# Tuning an antibody against the thioesterase YbgC

The target is the acyl-CoA thioester hydrolase YbgC from Pseudomonadota, and the binder is an antibody Fv with a heavy chain (HC) and a light chain (LC). Every structure and outcome here comes from computation, with nothing measured by experiment.

Target sequence: MTNTAHIANAHHQWQVRVYWEDTDAGGIVFYANYLKFFERARTEWLRTLGLQQAHMQQALGGMFVVSDTSVRYHRPSRLDDALQIYTELVVCGKATLTLKQSAWLDTDLVSEARIRIGWVNSHTLKPTRLPSALLDTLVNAPRT

Starting design: VH: EVQLQQSGTVLARPGTSVKMSCKASGYTLKDYATHWVKQRPGQGLEWIGSIVPMFGMLNYKQKFKGKAKLTAVTSASTAYMEVNSLTNEDSAVYYCTRTTEYNVIAYWGQGTLVTVSA VL: DIQMTQTTSSLSASLGDRVTIGCRASQDIDEELNWYQQKPDGAVRLLIYYVNSLQSGVPSRFSGSGSGTHFSLTISNLEQEDIGTYFCHQNDDEESTFGSGTKLEIK

Folding the sequences together gives this model.
């Protein structure tokens, strides 16, 4: 597996080490834990933009919530593997973002995902419009 | 306890500027939105704009763009509003306010009275 | 711009009465509607946020209802301390708007 559009267009790269708690009885990462790896990578990407969830809630009354996830699994990963997680913003709407994320072991694609997150009012949990400043920050986010 | 302490009454002449302050205590100014609200004598409340220091965010009602300038000095826990080119229409009480974690205006200062007369 | 209309500018009622104050938005604002009380001395406090959520420290005789473009604030069992002017408020990303206010007097 060679570098793909995932790497060439990524905004952020984050390493996740597989720990014992991430694996199942078969000695491989339990498929659902890739969602956690992708979430950690998204959180760290937003942190590089100055967009921490707790701070956004406190100052803006909003937060990002996942509304849709599709994941494809290409090969397993195991204890002590160092996964490289790439994150790319594909679509930036008024109230939603669509991200592509991929997990790599060296040059091998392990898993890839398409994730839609929505900006919601932290009280009602209903979708609401992204503040213009956040939208500007996201659309102008640098690539790797 | 959240408190917003505003600067005192200002008597100003037309064409000048006034800069009023809003000292925050009981919370970290940087972490919350600060809103400013105008009330002319005998009239209702009018939103001017907001500042969120943590994200460098400024929003103004259209009629106040270029008229009002919002700033914050987080090290001094103080938000400021400057109103320029004063006219009689600017004679009002001006409130600074803070939002809750739900982005709702909830905490109000006591107001600063500005009177513009020749 | 979203306009917030309170057609009743003043209202007179007796102690113990049930009072309802209306507010209309010029367009659908979903549930982003708040209510404020301004006392005669000028002090302002939040009563109700997001249509019907009661702010901490506000008596339960205050309640809100509505959706879309039509909203109301109800005060049950009116008390002397309820004298003041009541404002509805909508919060938008770029611009928020207060209603014109309804002055409540007690006979």
């Amino acid at each position: 597996m060679t570098n793909t559009a995932h790497i060439a267009n990524a905004h952020h790269q984050w390493q996740v080490r597989v720990y014992w708690e991430d694996t199942d009885a078969g000695g491989i990462v339990f498929y659902a834990n890739y969602l956690k790896f992708f979430e950690r990578a998204r959180t760290e990407w937003l942190r590089t933009l100055g967009l921490q969830q707790a701070h956004m809630q406190q100052a803006l009354g909003g937060m990002f919530v996942v509304s849709d996830t599709s994941v494809r699994y290409h090969r397993p990963s195991r204890l002590d593997d160092a996964l490289q997680i790439y994150t790319e913003l594909v679509v930036c709407g008024k109230a939603t973002l669509t991200l592509k994320q991929s997990a790599w072991l060296d040059t091998d694609l392990v898993s890839e995902a398409r994730i839609r997150i929505g900006w919601v009012n932290s009280h009602t949990l209903k979708p609401t419009r992204l503040p213009s400043a956040l939208l500007d920050t996201l659309v102008n986010a640098p690539r790797t | 306890e959240v408190q917003l302490q505003q600067s005192g009454t200002v008597l100003a002449r037309p064409g000048t500027s006034v800069k009023m302050s809003c000292k925050a205590s009981g919370y970290t100014l940087k972490d919350y939105a600060t809103h400013w609200v105008k009330q002319r004598p005998g009239q209702g409340l009018e939103w001017i704009g907001s500042i969120v220091p943590m994200f460098g965010m400024l929003n103004y009602k259209q009629k106040f763009k270029g008229k009002a300038k919002l700033t914050a000095v987080t090290s001094a826990s103080t938000a400021y509003m400057e109103v320029n080119s004063l006219t009689n229409e600017d004679s009002a009480v001006y409130y600074c306010t803070r939002t809750t974690e739900y982005n709702v205006i909830a905490y109000w200062g006591q107001g600063t009275l500005v009177t513009v007369s020749a | 711009d979203i306009q917030m209309t309170q057609t009743t500018s003043s209202l007179s009622a007796s102690l113990g009465d049930r009072v309802t104050i209306g507010c209309r938005a010029s367009q659908d604002i979903d549930e982003e509607l708040n209510w404020y009380q301004q006392k005669p001395d000028g002090a302002v406090r939040l009563l109700i946020y997001y249509v019907n959520s009661l702010q901490s420290g506000v008596p339960s005789r205050f309640s809100g209802s509505g959706s879309g473009t039509h909203f109301s604030l109800t005060i049950s069992n009116l008390e002397q301390e309820d004298i003041g002017t009541y404002f509805c408020h909508q919060n938008d990303d770029e611009e928020s708007t207060f209603g014109s206010g309804t002055k409540l007097e007690i006979k």

Numbering is sequential along each chain. Binder residues are marked HC or LC, and unmarked residues belong to the target.

The starting design straddles two patches. HC V52, M54, F55 and M57 in CDR-H2 cover a largely hydrophobic surface spanning L51 to L60, while CDR-H1 meets Q58. HC Y102 and the light chain surround the polar loop from N121 to K126, and LC E94 reaches S132. Each design modifies the baseline, the best design so far.

## 1. HC N103D

HC N103, in CDR-H3, rests against L60. Carrying N103D, the binder is predicted to underperform the baseline. Aspartate keeps the contact, but probably pays a price for placing a charge beside a hydrophobic side chain.

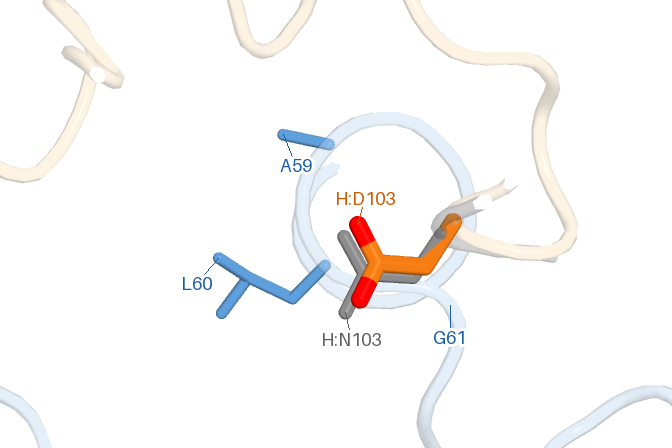
Close-up of HC N103D near A59, L60 and G61, with the old side chain gray, the new one orange and target residues blue. Each close-up shows one of several predicted models, with close polar atoms joined by dashes; the text follows the consensus of the predictions, so the two can differ.

## 2. HC Y32H and LC E31P/Y49R

HC Y32 packs against Q58, LC E31 forms a salt bridge with K126, and framework residue LC Y49 leans on H123. Modelling places this design far below the baseline. No reliable pose emerges, so the cause is uncertain, although proline cannot preserve the salt bridge.

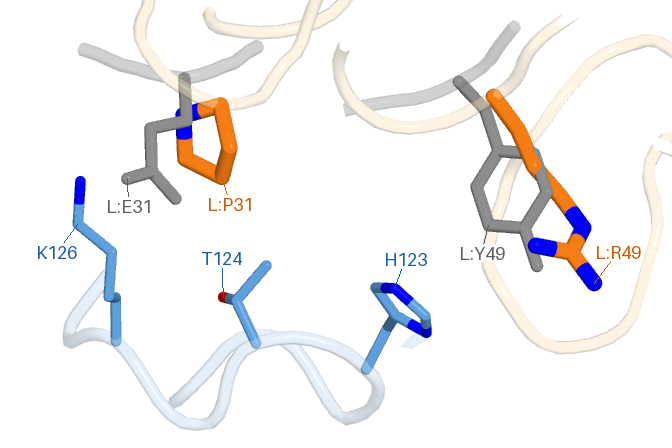
Close-up of LC E31P/Y49R with H123, T124 and K126.

## 3. HC V52F and LC S53G/E94D

HC V52 touches L60, while LC S53 and LC E94 hydrogen-bond to H123 and S132, respectively. Under these changes, predicted affinity falls sharply. The model cannot place the binder with confidence. Crowding by phenylalanine, the missing serine hydroxyl and aspartate's shorter reach are all possible causes.

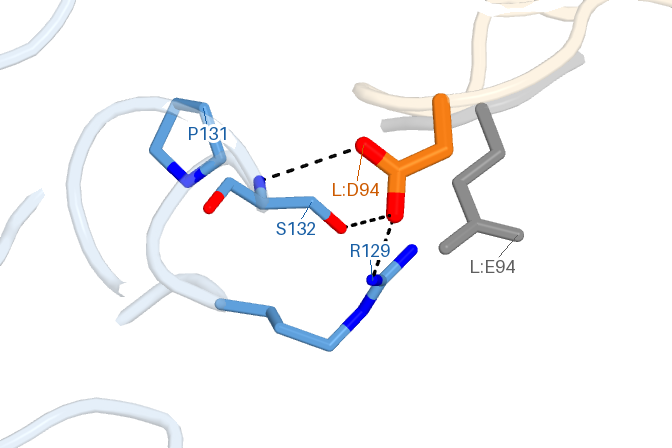
Close-up of LC E94D with R129, P131 and S132.

## 4. HC M54I and LC D92Y

HC M54 lies against H55, and LC D92 in CDR-L3 only grazes R129. This variant's computed affinity appears higher than the baseline's, so both changes carry forward.

Isoleucine keeps the H55 contact, the tyrosine finds no stable partner, and LC E94 gains packing against P131. A less flexible side chain at H55 or a resettled CDR-L3 might help, but their contributions cannot be separated.

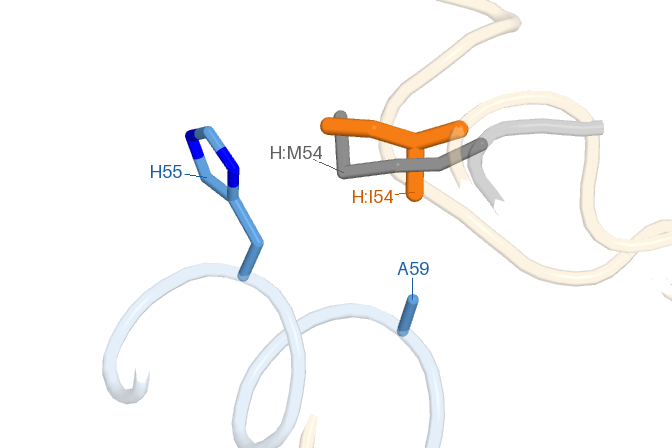
Close-up of HC M54I with H55 and A59.

## 5. HC T100N/E101Q and LC S53N

All three residues make only glancing contacts in the baseline: HC T100 with Q58, HC E101 with Q57, Q58, G61 and S122, and LC S53 with H123. The changes are predicted to leave complex formation about the same, and are set aside.

LC N53 hydrogen-bonds to H123, HC N103 bonds to the L60 backbone, and CDR-H2 adds packing on A59 and L134. These extra contacts bring no evident net benefit.

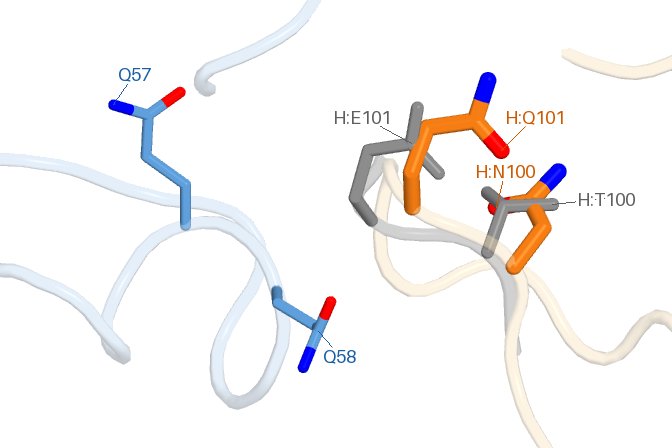
Close-up of HC T100N/E101Q with Q57 and Q58.

## 6. LC S53R

LC S53, in CDR-L2, just brushes H123. With arginine here, the binder is predicted to perform far worse than the baseline. The new side chain both packs against H123 and hydrogen-bonds to it, so contacts do not explain the loss. Its bulk or positive charge may suit this loop poorly.

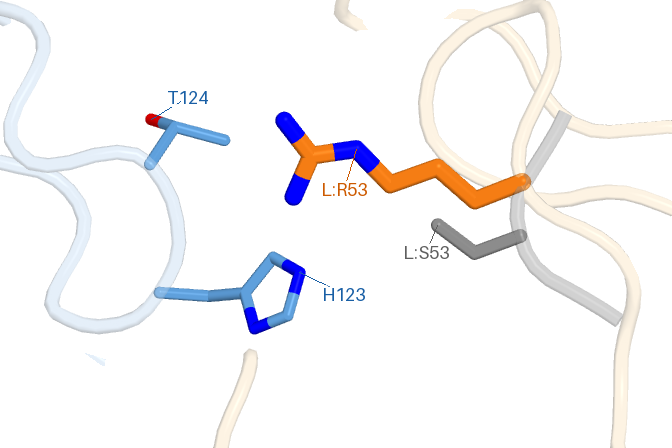
Close-up of LC S53R with H123 and T124.

## 7. HC Y102R

The ring of HC Y102, in CDR-H3, covers S122 and H123. Modelling puts Y102R well below the baseline. Arginine packs against H123 and bonds to it, and HC N103 gains a bond to the L60 backbone, but the S122 packing disappears. A flat ring probably fits this surface better than a flexible, charged chain.

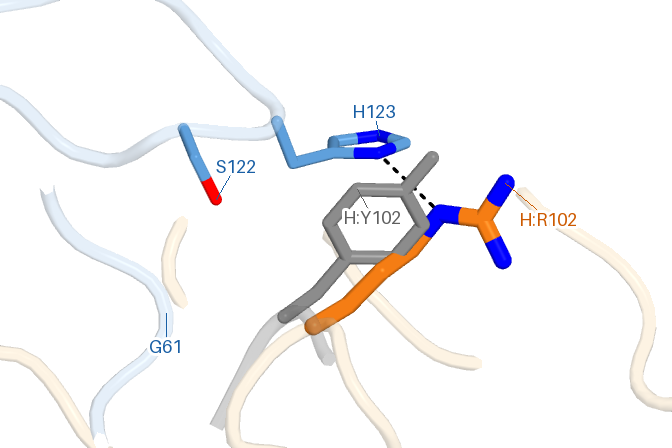
Close-up of HC Y102R with G61, S122 and H123.

## 8. LC E32Y

LC E32, in CDR-L1, makes only faint contact with N121 and T128. Under E32Y, predicted affinity rises, and this design becomes the baseline. Tyrosine packs against N121 and hydrogen-bonds to T124. It likely fills space that glutamate used poorly, while its hydroxyl suits the polar surroundings.

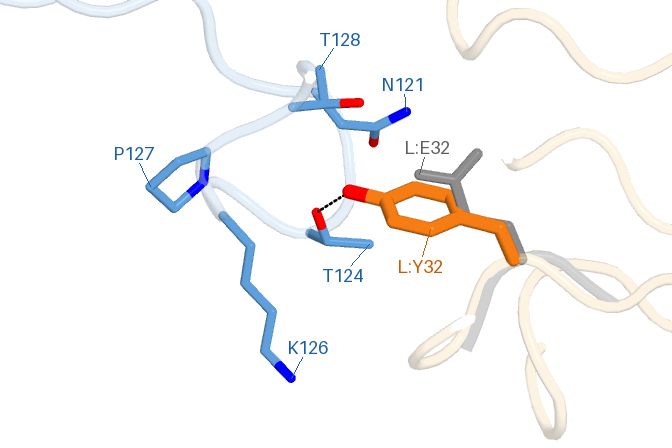
Close-up of LC E32Y with N121, T124, K126, P127 and T128.

## 9. HC D31S/V52I and LC Y50S

HC D31 hydrogen-bonds to Q58, and HC V52 touches L60. LC Y50 bonds to N121 and packs against N121, H123 and T124. The variant's computed affinity comes out lower than the baseline's.

Isoleucine reaches both A59 and L60, but the serines retain only fleeting contacts. HC M57 also loses L60, and LC Y32 loses its T124 bond. Removing the LC Y50 ring is a plausible cause, though it is not tested alone.

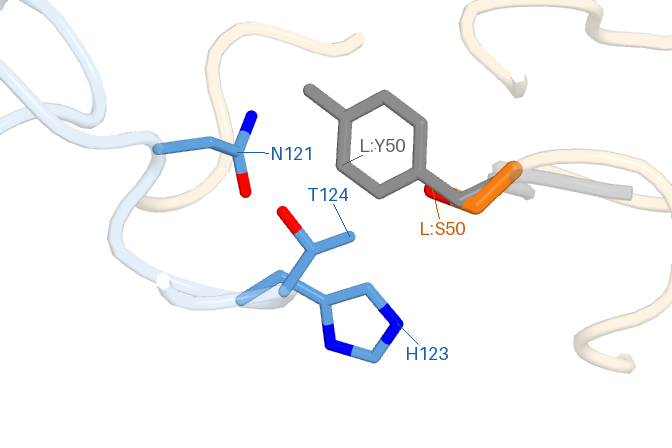
Close-up of LC Y50S with N121, H123 and T124.

## 10. HC L29F and LC S53N/N91F

Neither HC L29 nor LC N91 touches the target consistently, while LC S53 bonds to H123 in this baseline. Together, the changes are predicted to favor complex formation, and all three are kept.

Neither phenylalanine makes a lasting target contact, and LC N53 only skims H123. Elsewhere, HC D31 trades its Q58 bond for a backbone-to-backbone bond with A59, HC Y32 bonds to Q58, and HC V52 gains A59. HC N103 loses its L60 packing and LC Y32 its T124 bond. The phenylalanines may reshape the loops from within, but no single change can be credited.

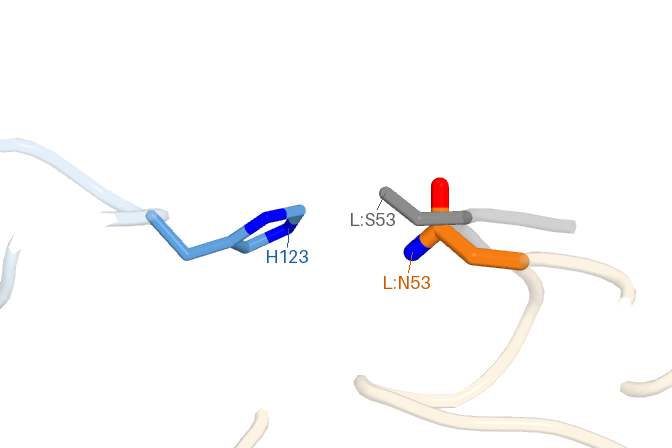
Close-up of LC S53N with H123.

## 11. LC Y49F/E94P

LC Y49 now sits at the fringe of H123. LC E94 packs against P131 and S132 and bonds to both the backbone and side chain of S132. The binder carrying these changes is predicted to fall far short of the baseline.

Phenylalanine grazes H123 much as tyrosine does, whereas proline keeps only a trace of contact with S132. Losing the glutamate's bonds is the likelier explanation.

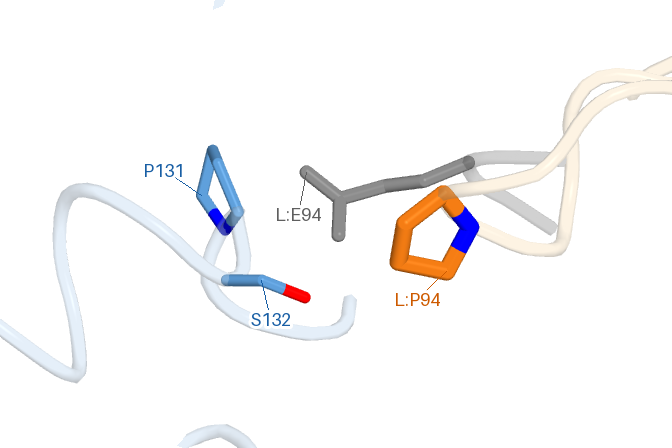
Close-up of LC E94P with P131 and S132.

## 12. HC D31S/I54Y/T100K

HC D31 makes the backbone bond with A59, HC I54 rests on H55, and HC T100 brushes Q58. Modelling ranks the combination far beneath the baseline.

Tyrosine keeps H55 and adds a bond to Q52, while lysine remains peripheral. However, the A59 bond disappears, HC V52 loses L60, and HC E101 loses its Q57 packing and backbone bond to S122. Such scattered losses suggest that the heavy chain sits less snugly.

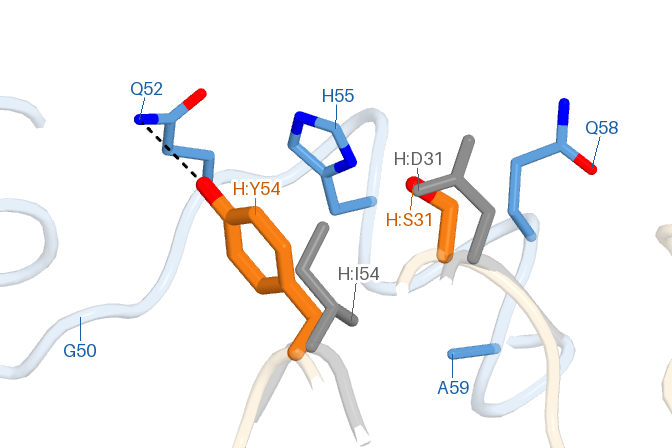
Close-up of HC D31S/I54Y with G50, Q52, H55, Q58 and A59.

## 13. LC Y50R/N53I

LC Y50 bonds to N121 and packs against H123 and T124, with LC N53 lightly touching H123. Under Y50R/N53I, predicted affinity drops steeply.

Arginine keeps the packing but bonds to H123 instead of N121, and isoleucine stays marginal. LC Y32 regains its T124 bond, while HC E101 loses packing on Q57 and HC Y102 on S122. As in designs 6 and 7, an arginine beside H123 may be unfavorable.

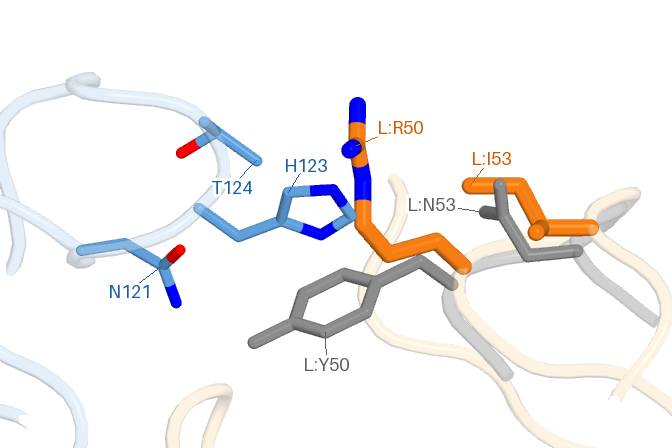
Close-up of LC Y50R/N53I with N121, H123 and T124.

## 14. HC Y32S/A33F/I54D

HC Y32 packs against Q58 and bonds to it, HC A33 grazes A59, and HC I54 contacts H55. This variant's computed affinity appears much lower than the baseline's. With no dependable pose, any reason is tentative: the changes remove a ring, add bulk beside it and put a charge at the hydrophobic patch.

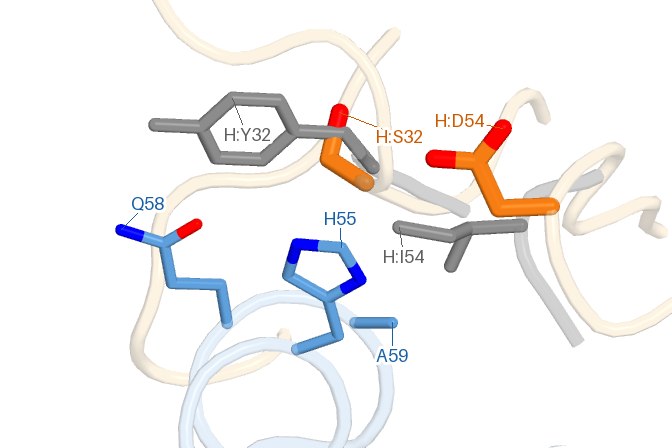
Close-up of HC Y32S/I54D with H55, Q58 and A59.

## 15. HC Y32W/N103L and LC Y50F

HC Y32 and LC Y50 combine packing with hydrogen bonds to Q58 and N121, respectively, while HC N103 skims L60 and G61. The changes are predicted to strongly disfavor complex formation.

Both new rings keep the packing, and leucine settles against L60 and G61. Yet both tyrosine hydrogen bonds vanish, along with the backbone bond from HC D31 to A59. Hydrophobic contact apparently cannot replace these polar links.

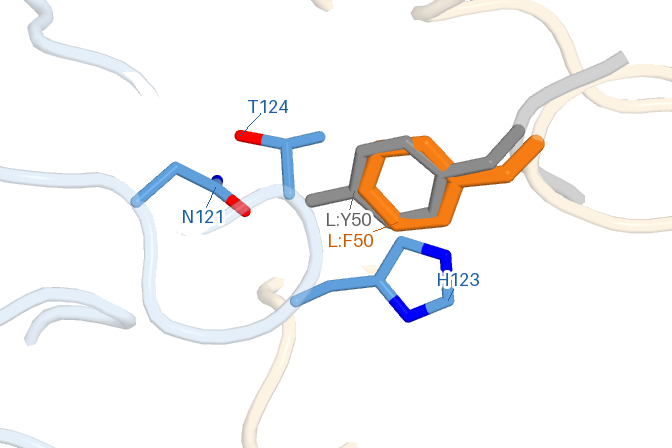
Close-up of LC Y50F with N121, H123 and T124.

## 16. HC E101Q

HC E101 packs against Q57 and makes a backbone hydrogen bond to S122. Carrying E101Q, the binder is predicted to roughly match the baseline, which stays in place. Glutamine loses the packing but keeps the bond, suggesting that the charge matters little here.

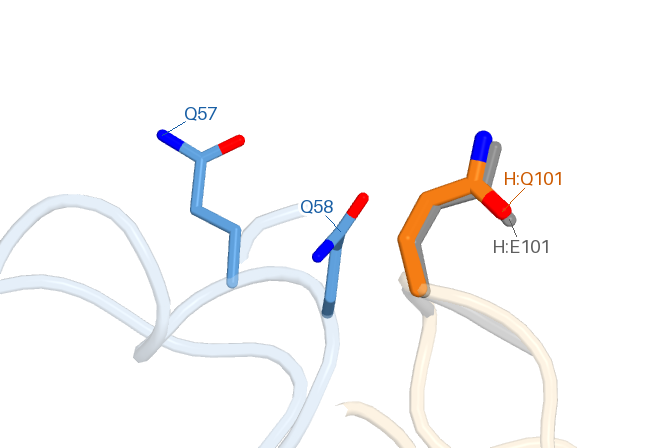
Close-up of HC E101Q with Q57 and Q58.

## What the predictions favor

Design 10 is the best overall, with a confidently modelled interface and predicted binding far better than at the start. It carries HC L29F/M54I and LC E32Y/S53N/N91F/D92Y.

Final design: VH: EVQLQQSGTVLARPGTSVKMSCKASGYTFKDYATHWVKQRPGQGLEWIGSIVPIFGMLNYKQKFKGKAKLTAVTSASTAYMEVNSLTNEDSAVYYCTRTTEYNVIAYWGQGTLVTVSA VL: DIQMTQTTSSLSASLGDRVTIGCRASQDIDEYLNWYQQKPDGAVRLLIYYVNNLQSGVPSRFSGSGSGTHFSLTISNLEQEDIGTYFCHQFYDEESTFGSGTKLEIK

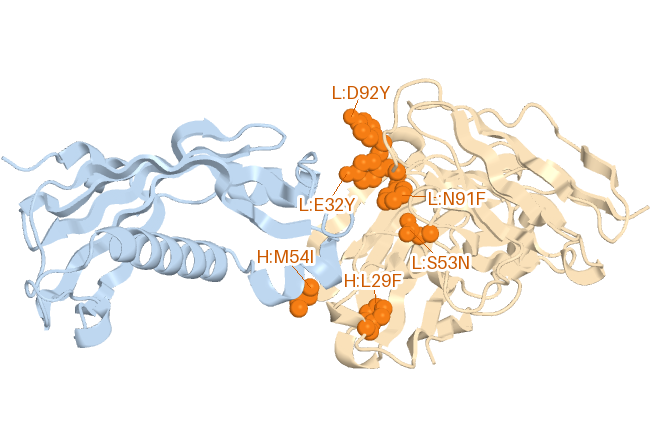
The final complex, with the target pale blue, the binder pale orange and side chains that differ from the start as orange spheres.

Over the patch from L51 to L60, the predictions favor hydrophobic CDR-H2 side chains: HC V52, I54, F55 and M57, the last also reaching A133 and L134. HC F55 is never varied, so its role is inferred from contacts alone.

Polar surfaces favor tyrosines: HC Y32 at Q58, HC Y102 at S122 and H123, and LC Y32 and Y50 around N121. Single changes support HC Y102 and LC Y32, while the evidence for the other two comes from combinations. The acidic LC D30 and E31 pair with K126, and LC E94 anchors S132. HC 101 accepts glutamate or glutamine, and LC 53 serine or asparagine.

The predictions argue against arginine near H123, aspartate at HC 103, and combinations that sacrifice the hydrogen bonds to N121 or S132, even when new contacts appear elsewhere.